The target is a MarR family transcriptional regulator from Moraxellaceae.

Target sequence: MKSNSNSNSIVDKWGETSCSLGWVAIPTLLLFSQKELSITASEMNILMNLVAHWWEKSKKPFPSQGAIAYRTGLSIKTVQRSLGSLEKKGLISKTPTPRSNFLTRGRNMYDLSPLVSRLSEVSEKVLEDMTSRKNMVTYDGK

Starting minibinder sequence: NEEEKDEILYGIAVDLVLFLFHHMGVSTSDETKEKLAQIMFKMLKNGTSFVKAVKYIKKIIEYIKENQ

Here is the predicted structure of the unmutated complex.
């Protein structure tokens, strides 16, 4: 049944109420590449929150850090550290929003194109490692 | 304190309005988005439930969509 995206409605799976603010689409390989990209669990949480605001390739998301902290239950310091760590790892970059725009003032715009490039770079290795590790059984519990 | 809580609540209101415009497929100016964010912020701050605030904002967005 699953031959293209039109045969697998997200609303059918989750219901209309759960989709009332839309949904987040990520490549499956992003989830499978967390180890290769050195993405921690907290950083993955933050990345998904950035992607939730990233709707068009050319329009950088600018979510409120305070809103992310509130809705995730993470402290604002944890959110800020995860964003800083992601930037240090070269997975995102940030620039301040224009101060003249009251809608976005005090926020950052986050560029996710470094993540897209790094994911593309590691995808072949990740796929290769999956098939190798899939059949591995360690005798000593490794 | 109250000022920090207001800043967080306003940020939530902005993000919710942006999600609603996007989910409903309606383009508009940043000025209009800010106006709706202020309305949503005031409703939430004054104790209006999330469900009621979202319903009200959606009606305004539907009006905007029909009058573009």
């Amino acid at each position: 049944m699953k031959s293209n995206s039109n045969s697998n409605s997200i609303v059918d799976k989750w219901g209309e109420t759960s989709c009332s603010l839309g949904w987040v689409a990520i490549p499956t390989l992003l989830l499978f590449s967390q180890k290769e990209l050195s993405i921690t669990a907290s950083e993955m949480n933050i990345l998904m929150n950035l992607v939730a605001h990233w709707w068009e390739k050319s329009k950088k998301p600018f979510p409120s850090q305070g809103a992310i902290a509130y809705r995730t239950g993470l402290s604002i310091k944890t959110v800020q550290r995860s964003l800083g760590s992601l930037e240090k790892k070269g997975l995102i970059s940030k620039t301040p929003t224009p101060r003249s725009n009251f809608l976005t003032r005090g926020r950052n715009m986050y560029d996710l194109s470094p993540l897209v490039s790094r994911l593309s770079e590691v995808s072949e290795k990740v796929l290769e490692d999956m098939t190798s590790r899939k059949n591995m059984v360690t005798y000593d519990g490794k | 304190n109250e000022e920090e809580k207001d800043e967080i609540l306003y940020g939530i209101a902005v993000d919710l309005v942006l999600f609603l415009f996007h989910h409903m497929g309606v383009s508009t100016s940043d000025e209009t988005k800010e106006k709706l964010a202020q309305i949503m912020f005031k409703m939430l701050k004054n104790g209006t439930s999330f469900v009621k605030a979202v319903k009200y904002i959606k009606k305004i967005i539907e009006y905007i969509k029909e009058n573009q």

None of the binders described here has been made or assayed; their structures and binding effects are all predicted.

## Mutant 1: L18Y/H22L

The L18Y/H22L mutant is predicted to bind far worse than the starting design, which remains the template, the best design so far. In the binder's first helix, Leu18 rests against target Phe62 and His22 against target Trp55. The mutations enlarge one side chain and remove the other's ring. The mutant cannot be placed reliably on the target, so its contacts offer no way to divide the loss between them.

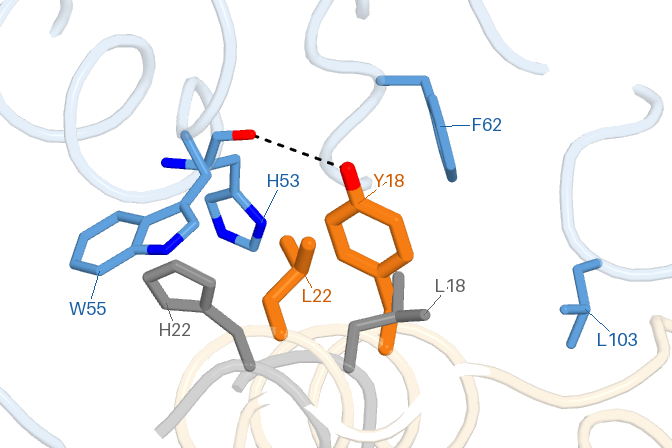
L18Y/H22L, with old side chains in gray, new ones in orange, and target His53, Trp55, Phe62 and Leu103 in blue. Only one of the repeated predictions is pictured each time, with dashes for its possible hydrogen bonds; only those that persist from model to model count as bonds in the text.

## Mutant 2: D15E/F19G/L20G

For D15E/F19G/L20G, predicted affinity relative to the template falls sharply. Binder Asp15 forms salt bridges with target Arg71 and Arg107, hydrogen-bonds to the backbone of target Ser64 and touches target His53. Binder Phe19 contacts target Leu21, Ala52, His53 and Trp55, while binder Leu20 meets the same leucine. No dependable complex emerges, plausibly because the glycines remove hydrophobic surface and loosen the helix while glutamate displaces the charge.

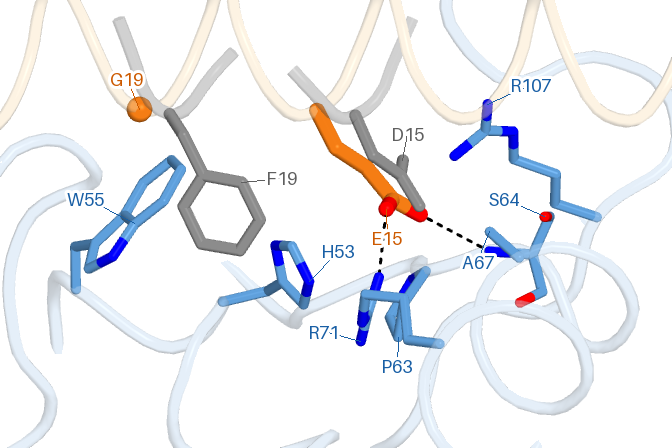
D15E and F19G among target residues including His53, Trp55, Ser64, Arg71 and Arg107.

## Mutant 3: D15E/L18V/E34Y

According to the model, D15E/L18V/E34Y likely diminishes binding. It lengthens binder Asp15, shortens the leucine facing target Phe62, and puts a ring in place of binder Glu34, which lies against target Phe102 from the second helix. The bound arrangement is uncertain, and no single mutation can be held responsible.

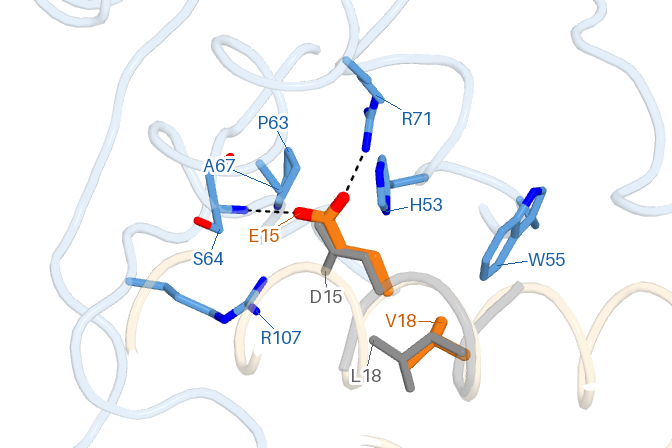
D15E and L18V near target His53, Trp55, Ser64, Arg71 and Arg107.

## Mutant 4: Y10I/L16F

Bearing Y10I/L16F, the binder is expected to bind with about the same strength, and the template is retained. Binder Tyr10 has no steady partner, whereas Ile10 reaches target Phe102, as binder Val14 and Gln38 now do. Binder Phe16 keeps the leucine's contact with target Leu21. Binder His23 gains a hydrogen bond to the backbone of target Gly22, but the backbone of binder Gly11 loses its bond to target Arg107. These changes may offset one another.

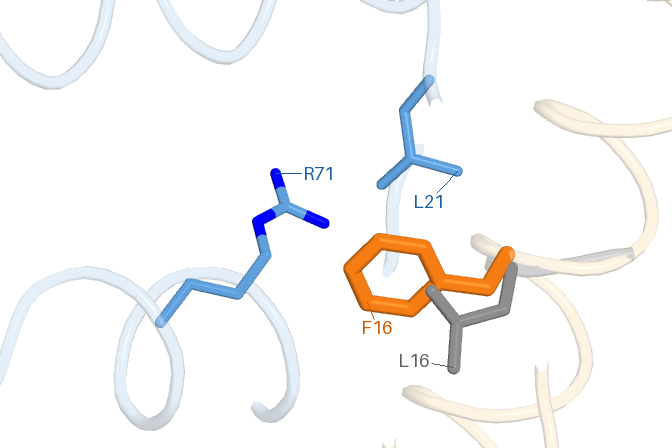
L16F beside target Leu21 and Arg71.

## Mutant 5: H22L

The H22L mutant is predicted to bind worse than the template. Binder Leu22 still touches target Trp55, as the histidine does, so contact alone seems insufficient. A flat, polar imidazole may suit the tryptophan's indole ring better than a branched aliphatic group does.

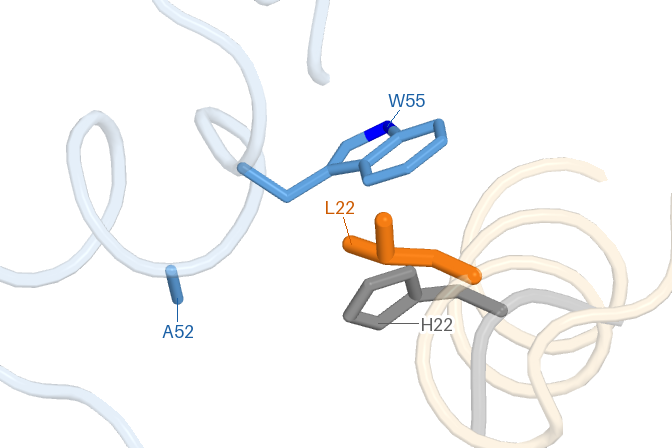
H22L beside target Ala52 and Trp55.

## Mutant 6: D15M/F19W/H22I

For D15M/F19W/H22I, computed affinity drops far below that of the template. Methionine cannot reproduce the salt bridges of binder Asp15, tryptophan adds bulk near target His53 and Trp55, and isoleucine removes the ring of binder His22. Any of these could contribute, but the model finds no convincing binding mode in which to examine them.

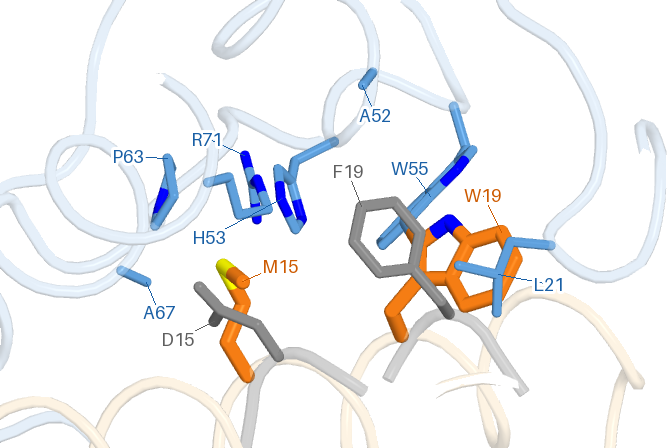
D15M and F19W among target residues including Leu21, His53, Trp55 and Arg71.

## Mutant 7: Y10F

The model suggests that Y10F likely has no appreciable effect on binding, and the mutation is not adopted. Neither ring at binder position 10 makes a persistent target contact, which is consistent with the hydroxyl being dispensable in this template.

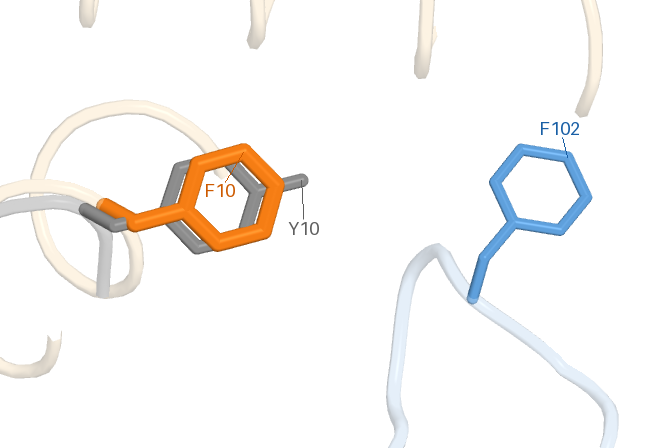
Y10F with target Phe102.

## Mutant 8: D15T

With the D15T substitution, the binder is predicted to bind much less strongly and has no well-defined position on the target. This mutation isolates binder Asp15. Threonine is neutral and branches close to the backbone, so it cannot supply the charge that pairs with target Arg71 and Arg107, and it may not reach the backbone of target Ser64. The aspartate therefore appears to anchor the interface.

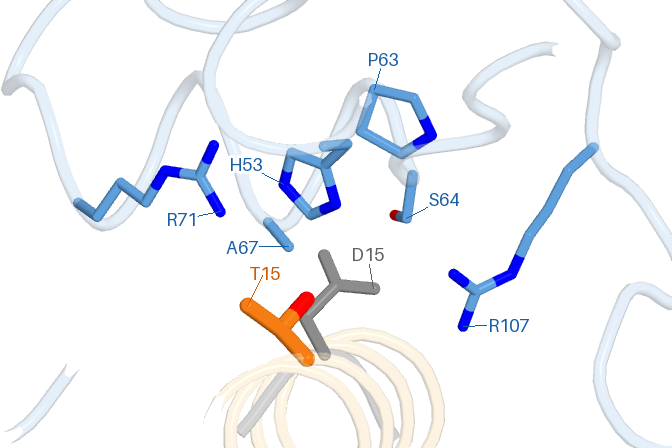
D15T with target His53, Pro63, Ser64, Ala67, Arg71 and Arg107.

## Mutant 9: K33D

The K33D mutant is modelled as a weaker binder than the template. Both Lys33 and its replacement contact target Leu103 from the binder's second helix, so the contacts do not explain the loss. Aspartate may offer the leucine less nonpolar surface, or support the helix less well.

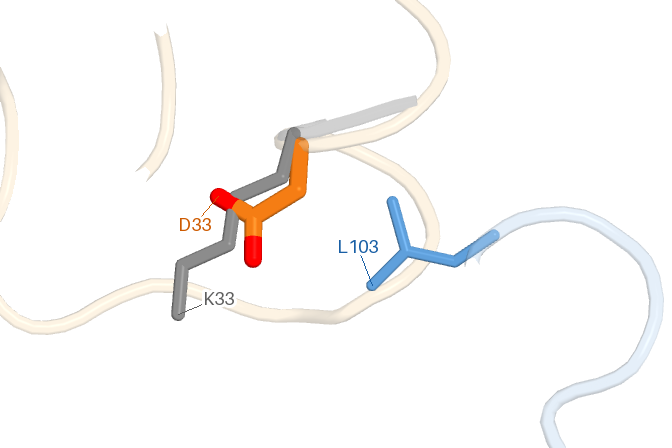
K33D beside target Leu103.

## Mutant 10: G11D/I12V/F19P

For G11D/I12V/F19P, predicted affinity rises, and this mutant becomes the template. Where binder Gly11 offers only a backbone hydrogen bond to target Arg107, Asp11 forms a salt bridge with that arginine and both touches and hydrogen-bonds to target Ser64. Binder Val12 preserves the isoleucine's contacts with target Ala67 and Tyr70, while binder Pro19 keeps only target Trp55 among the phenylalanine's partners.

Elsewhere, binder Tyr10 now lies against target Arg105 and hydrogen-bonds to the backbone of target Phe102. Binder Asp15 gains contact with target Ala67, and binder Asp30 loses its hydrogen bond to target Asn101. A second carboxylate in this arginine-rich region plausibly outweighs the reduced packing and any helix distortion from proline, although the three mutations are not separated here.

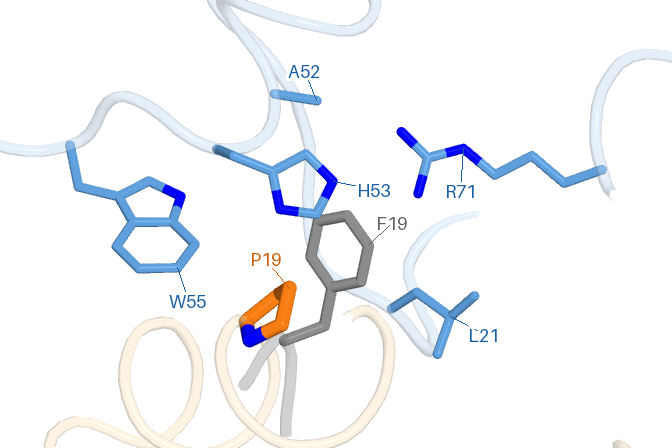
F19P with target Leu21, Ala52, His53, Trp55 and Arg71.

## Mutant 11: V12R/D30E/K33L

By the model's account, V12R/D30E/K33L likely weakens binding greatly. Binder Val12 sits against target Ala67 and Tyr70, and binder Asp30 and Lys33 both meet target Leu103. Arginine would bring bulk and positive charge to an already basic surface, but this explanation is tentative because the mutant's placement is unresolved.

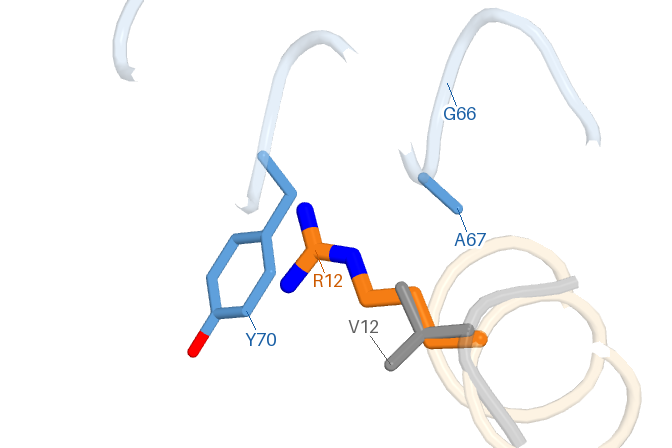
V12R near target Gly66, Ala67 and Tyr70.

## Mutant 12: L16F/D30F

Carrying L16F/D30F, the binder is expected to bind less strongly. Binder Phe16 only grazes target Leu21, against which Leu16 packs, while binder Phe30 keeps the aspartate's contact with target Leu103. The backbone of binder Asp11 gains a hydrogen bond to target Arg107, and binder Tyr10 loses its bond to target Phe102. Since L16F also occurs in the neutral Y10I/L16F mutant, it cannot simply be assigned the loss.

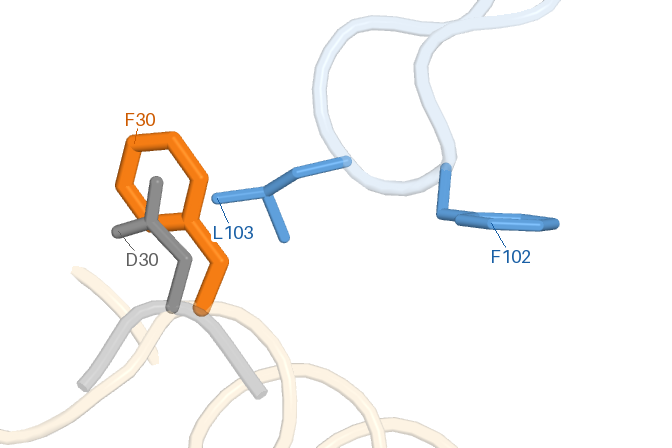
D30F beside target Phe102 and Leu103.

## Mutant 13: D15S/L20I

The D15S/L20I mutant is predicted to bind far worse, and it yields no reliable complex. In the template, binder Asp15 touches target His53, Pro63 and Ala67 while bonding to target Arg107 and the Ser64 backbone. L20I is a conservative exchange beside target Leu21. By analogy with D15T, the missing carboxylate is the likelier cause, even with binder Asp11 present.

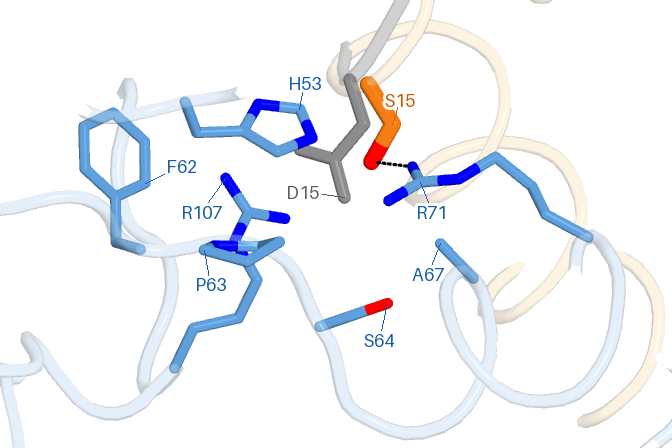
D15S among target residues including His53, Pro63, Ser64, Ala67 and Arg107.

## Mutant 14: D11G/L18P/P19I

For D11G/L18P/P19I, modelled affinity falls steeply relative to the template. Binder Gly11 gives up target Ser64 and trades the salt bridge with target Arg107 for a backbone hydrogen bond. Binder Pro18 loses target Phe62 and merely brushes target Trp55, and binder Tyr10 releases target Phe102 and Arg105. Several gains fail to compensate, including binder Ile19 reaching target His53 as well as Trp55, and binder Asp15 pairing with target Arg71. Both the lost charge and the relocated proline may matter.

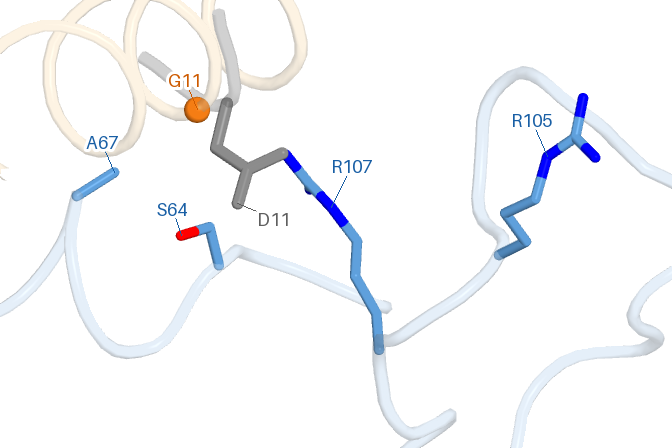
D11G with target Ser64, Ala67, Arg105 and Arg107.

## Mutant 15: Y10F/E34A

The model indicates that Y10F/E34A likely enhances binding, and both mutations pass into the template. Binder Phe10 stays against target Arg105 but lacks the tyrosine's hydrogen bond to the backbone of target Phe102. Binder Ala34 contacts target Phe102, as the glutamate does. The gain is thus not evident from the contacts. Alanine favors helices and may be a better neighbor for an aromatic ring, but its effect is not isolated, since Y10F alone is neutral on a different template.

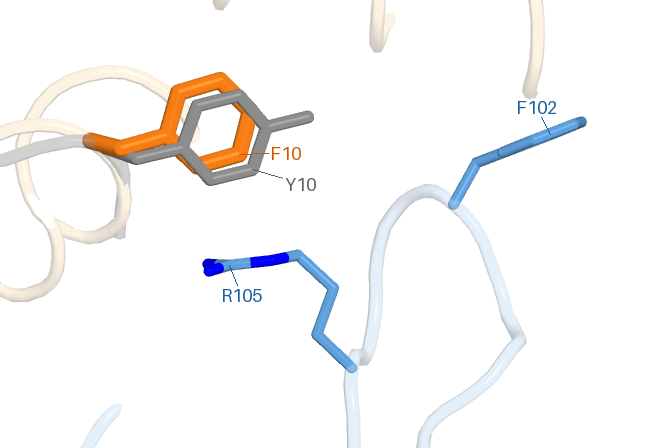
Y10F with target Phe102 and Arg105.

## Mutant 16: F10Y/P19D/H22E

Bearing F10Y/P19D/H22E, the binder is predicted to bind much less strongly. Binder Asp19 keeps the contacts that proline makes in this template with target His53 and Trp55, adding a hydrogen bond to the histidine. Binder Glu22 stays on target Trp55 and forms a salt bridge with target Lys59. However, binder Tyr10 leaves target Arg105 and scarcely reaches target Leu103, while binder Asp11 loses a salt bridge to that arginine. The new polar bonds may not repay these losses and the cost of drawing two carboxylates out of water beside the tryptophan.

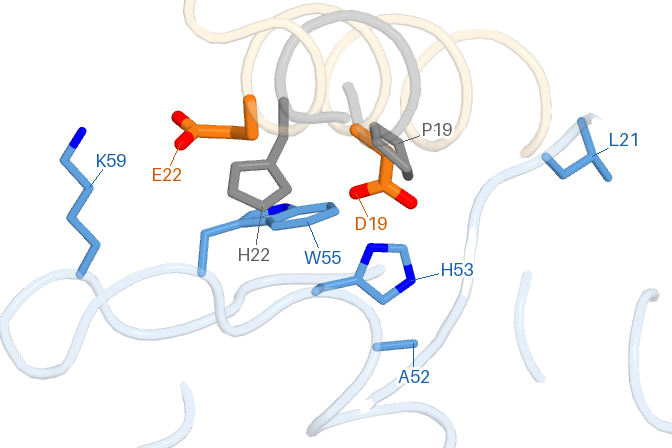
P19D and H22E with target Leu21, Ala52, His53, Trp55 and Lys59.

## Mutant 17: V51A

The V51A mutant is predicted to bind better and becomes the template. Position 51 lies in the binder's third helix, and neither valine nor alanine there touches the target consistently, so direct contacts cannot account for the result. The smaller residue may stabilize the helix or let the binder's helices settle together differently.

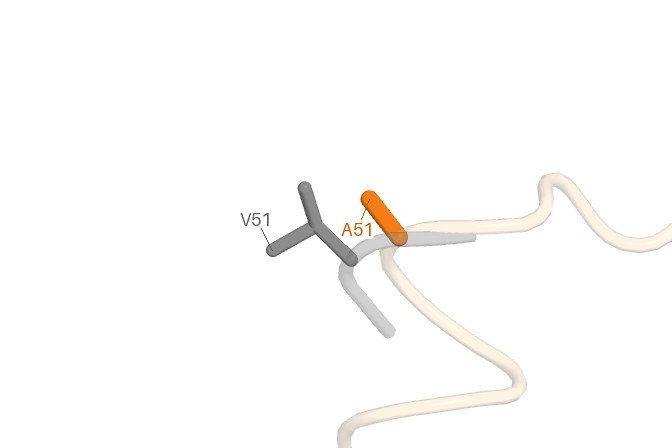
V51A in the binder, with no target residue near enough to be drawn.

## Mutant 18: D11G/H22N/K42E

For D11G/H22N/K42E, predicted affinity falls far below the template's. Binder Asp11 hydrogen-bonds to target Ser64 and bridges target Arg105 and Arg107, whereas glycine makes only glancing contacts. Binder Phe10 also loses target Arg105, although binder Val14 gains target Leu103 and Arg107. Binder Asn22 remains against target Trp55, and binder position 42 has no steady partner before or after. Removal of Asp11 is the most apparent cause, though the other mutations may contribute.

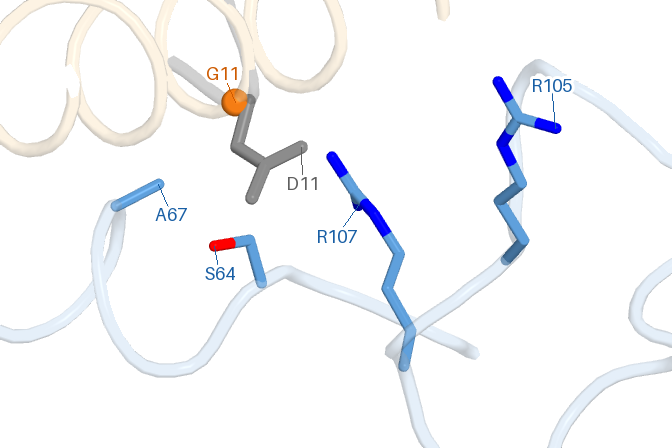
D11G near target Ser64, Ala67, Arg105 and Arg107.

## Mutant 19: L16W

According to the model, L16W likely diminishes binding severely. Binder Trp16 still contacts target Leu21, which binder His23 now also reaches. In the third helix, however, binder Phe50 loses target Tyr70 and binder Val54 loses target Leu21. The large indole may act as a wedge that holds this helix away from the target.

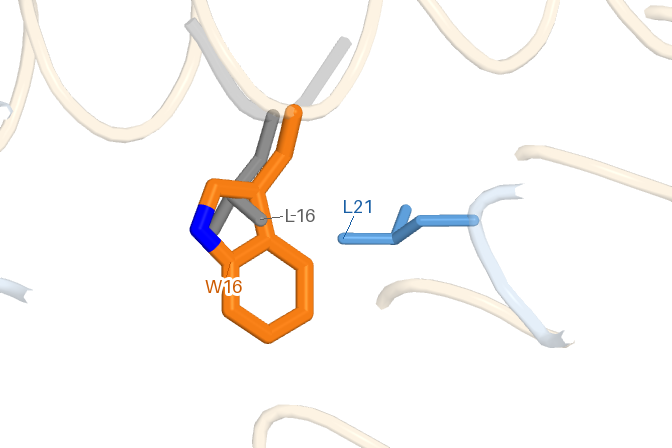
L16W beside target Leu21.

## The final design and the target's preferences

The best design is mutant 17, which carries G11D/I12V/F19P, Y10F/E34A and V51A. It is predicted to bind far better than the starting design, and its interface is modelled with confidence.

Final sequence: NEEEKDEILFDVAVDLVLPLFHHMGVSTSDETKAKLAQIMFKMLKNGTSFAKAVKYIKKIIEYIKENQ

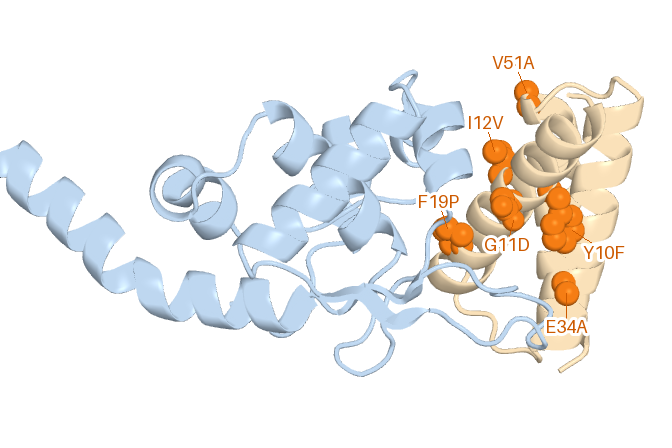
The final complex, with the target in pale blue, the binder in pale orange and the side chains that differ from the start as orange spheres.

The predictions favor two aspartates one turn apart on the binder's first helix. Asp11 and Asp15 both engage target Ser64 and Arg107, and Asp11 also pairs with target Arg105. The evidence is firmest for Asp15, since every mutant that replaces it fares worse, including those with glutamate. Support for Asp11 comes only from combined mutations.

Around this charged center, the favored binder has mostly nonpolar side chains of moderate size: Val12 against target Ala67 and Tyr70, Leu16 and Leu20 against target Leu21, and Leu18 against target Phe62 and Leu103. Binder Phe10 lies on target Arg105. Beside target Trp55, histidine is preferred to leucine at binder position 22, while position 19 accommodates proline and need not be aromatic. The second helix covers target Phe102 and Leu103, with Ala34 in the best design and lysine preferred to aspartate at position 33. In the third helix, Phe50 and Val54 contact the target, and alanine is favored over valine at position 51.

The predictions argue against removing either central aspartate or placing tryptophan at binder position 16. Less directly, they disfavor arginine at position 12, proline at 18, and paired acids at 19 and 22, even when those acids add polar bonds to the target.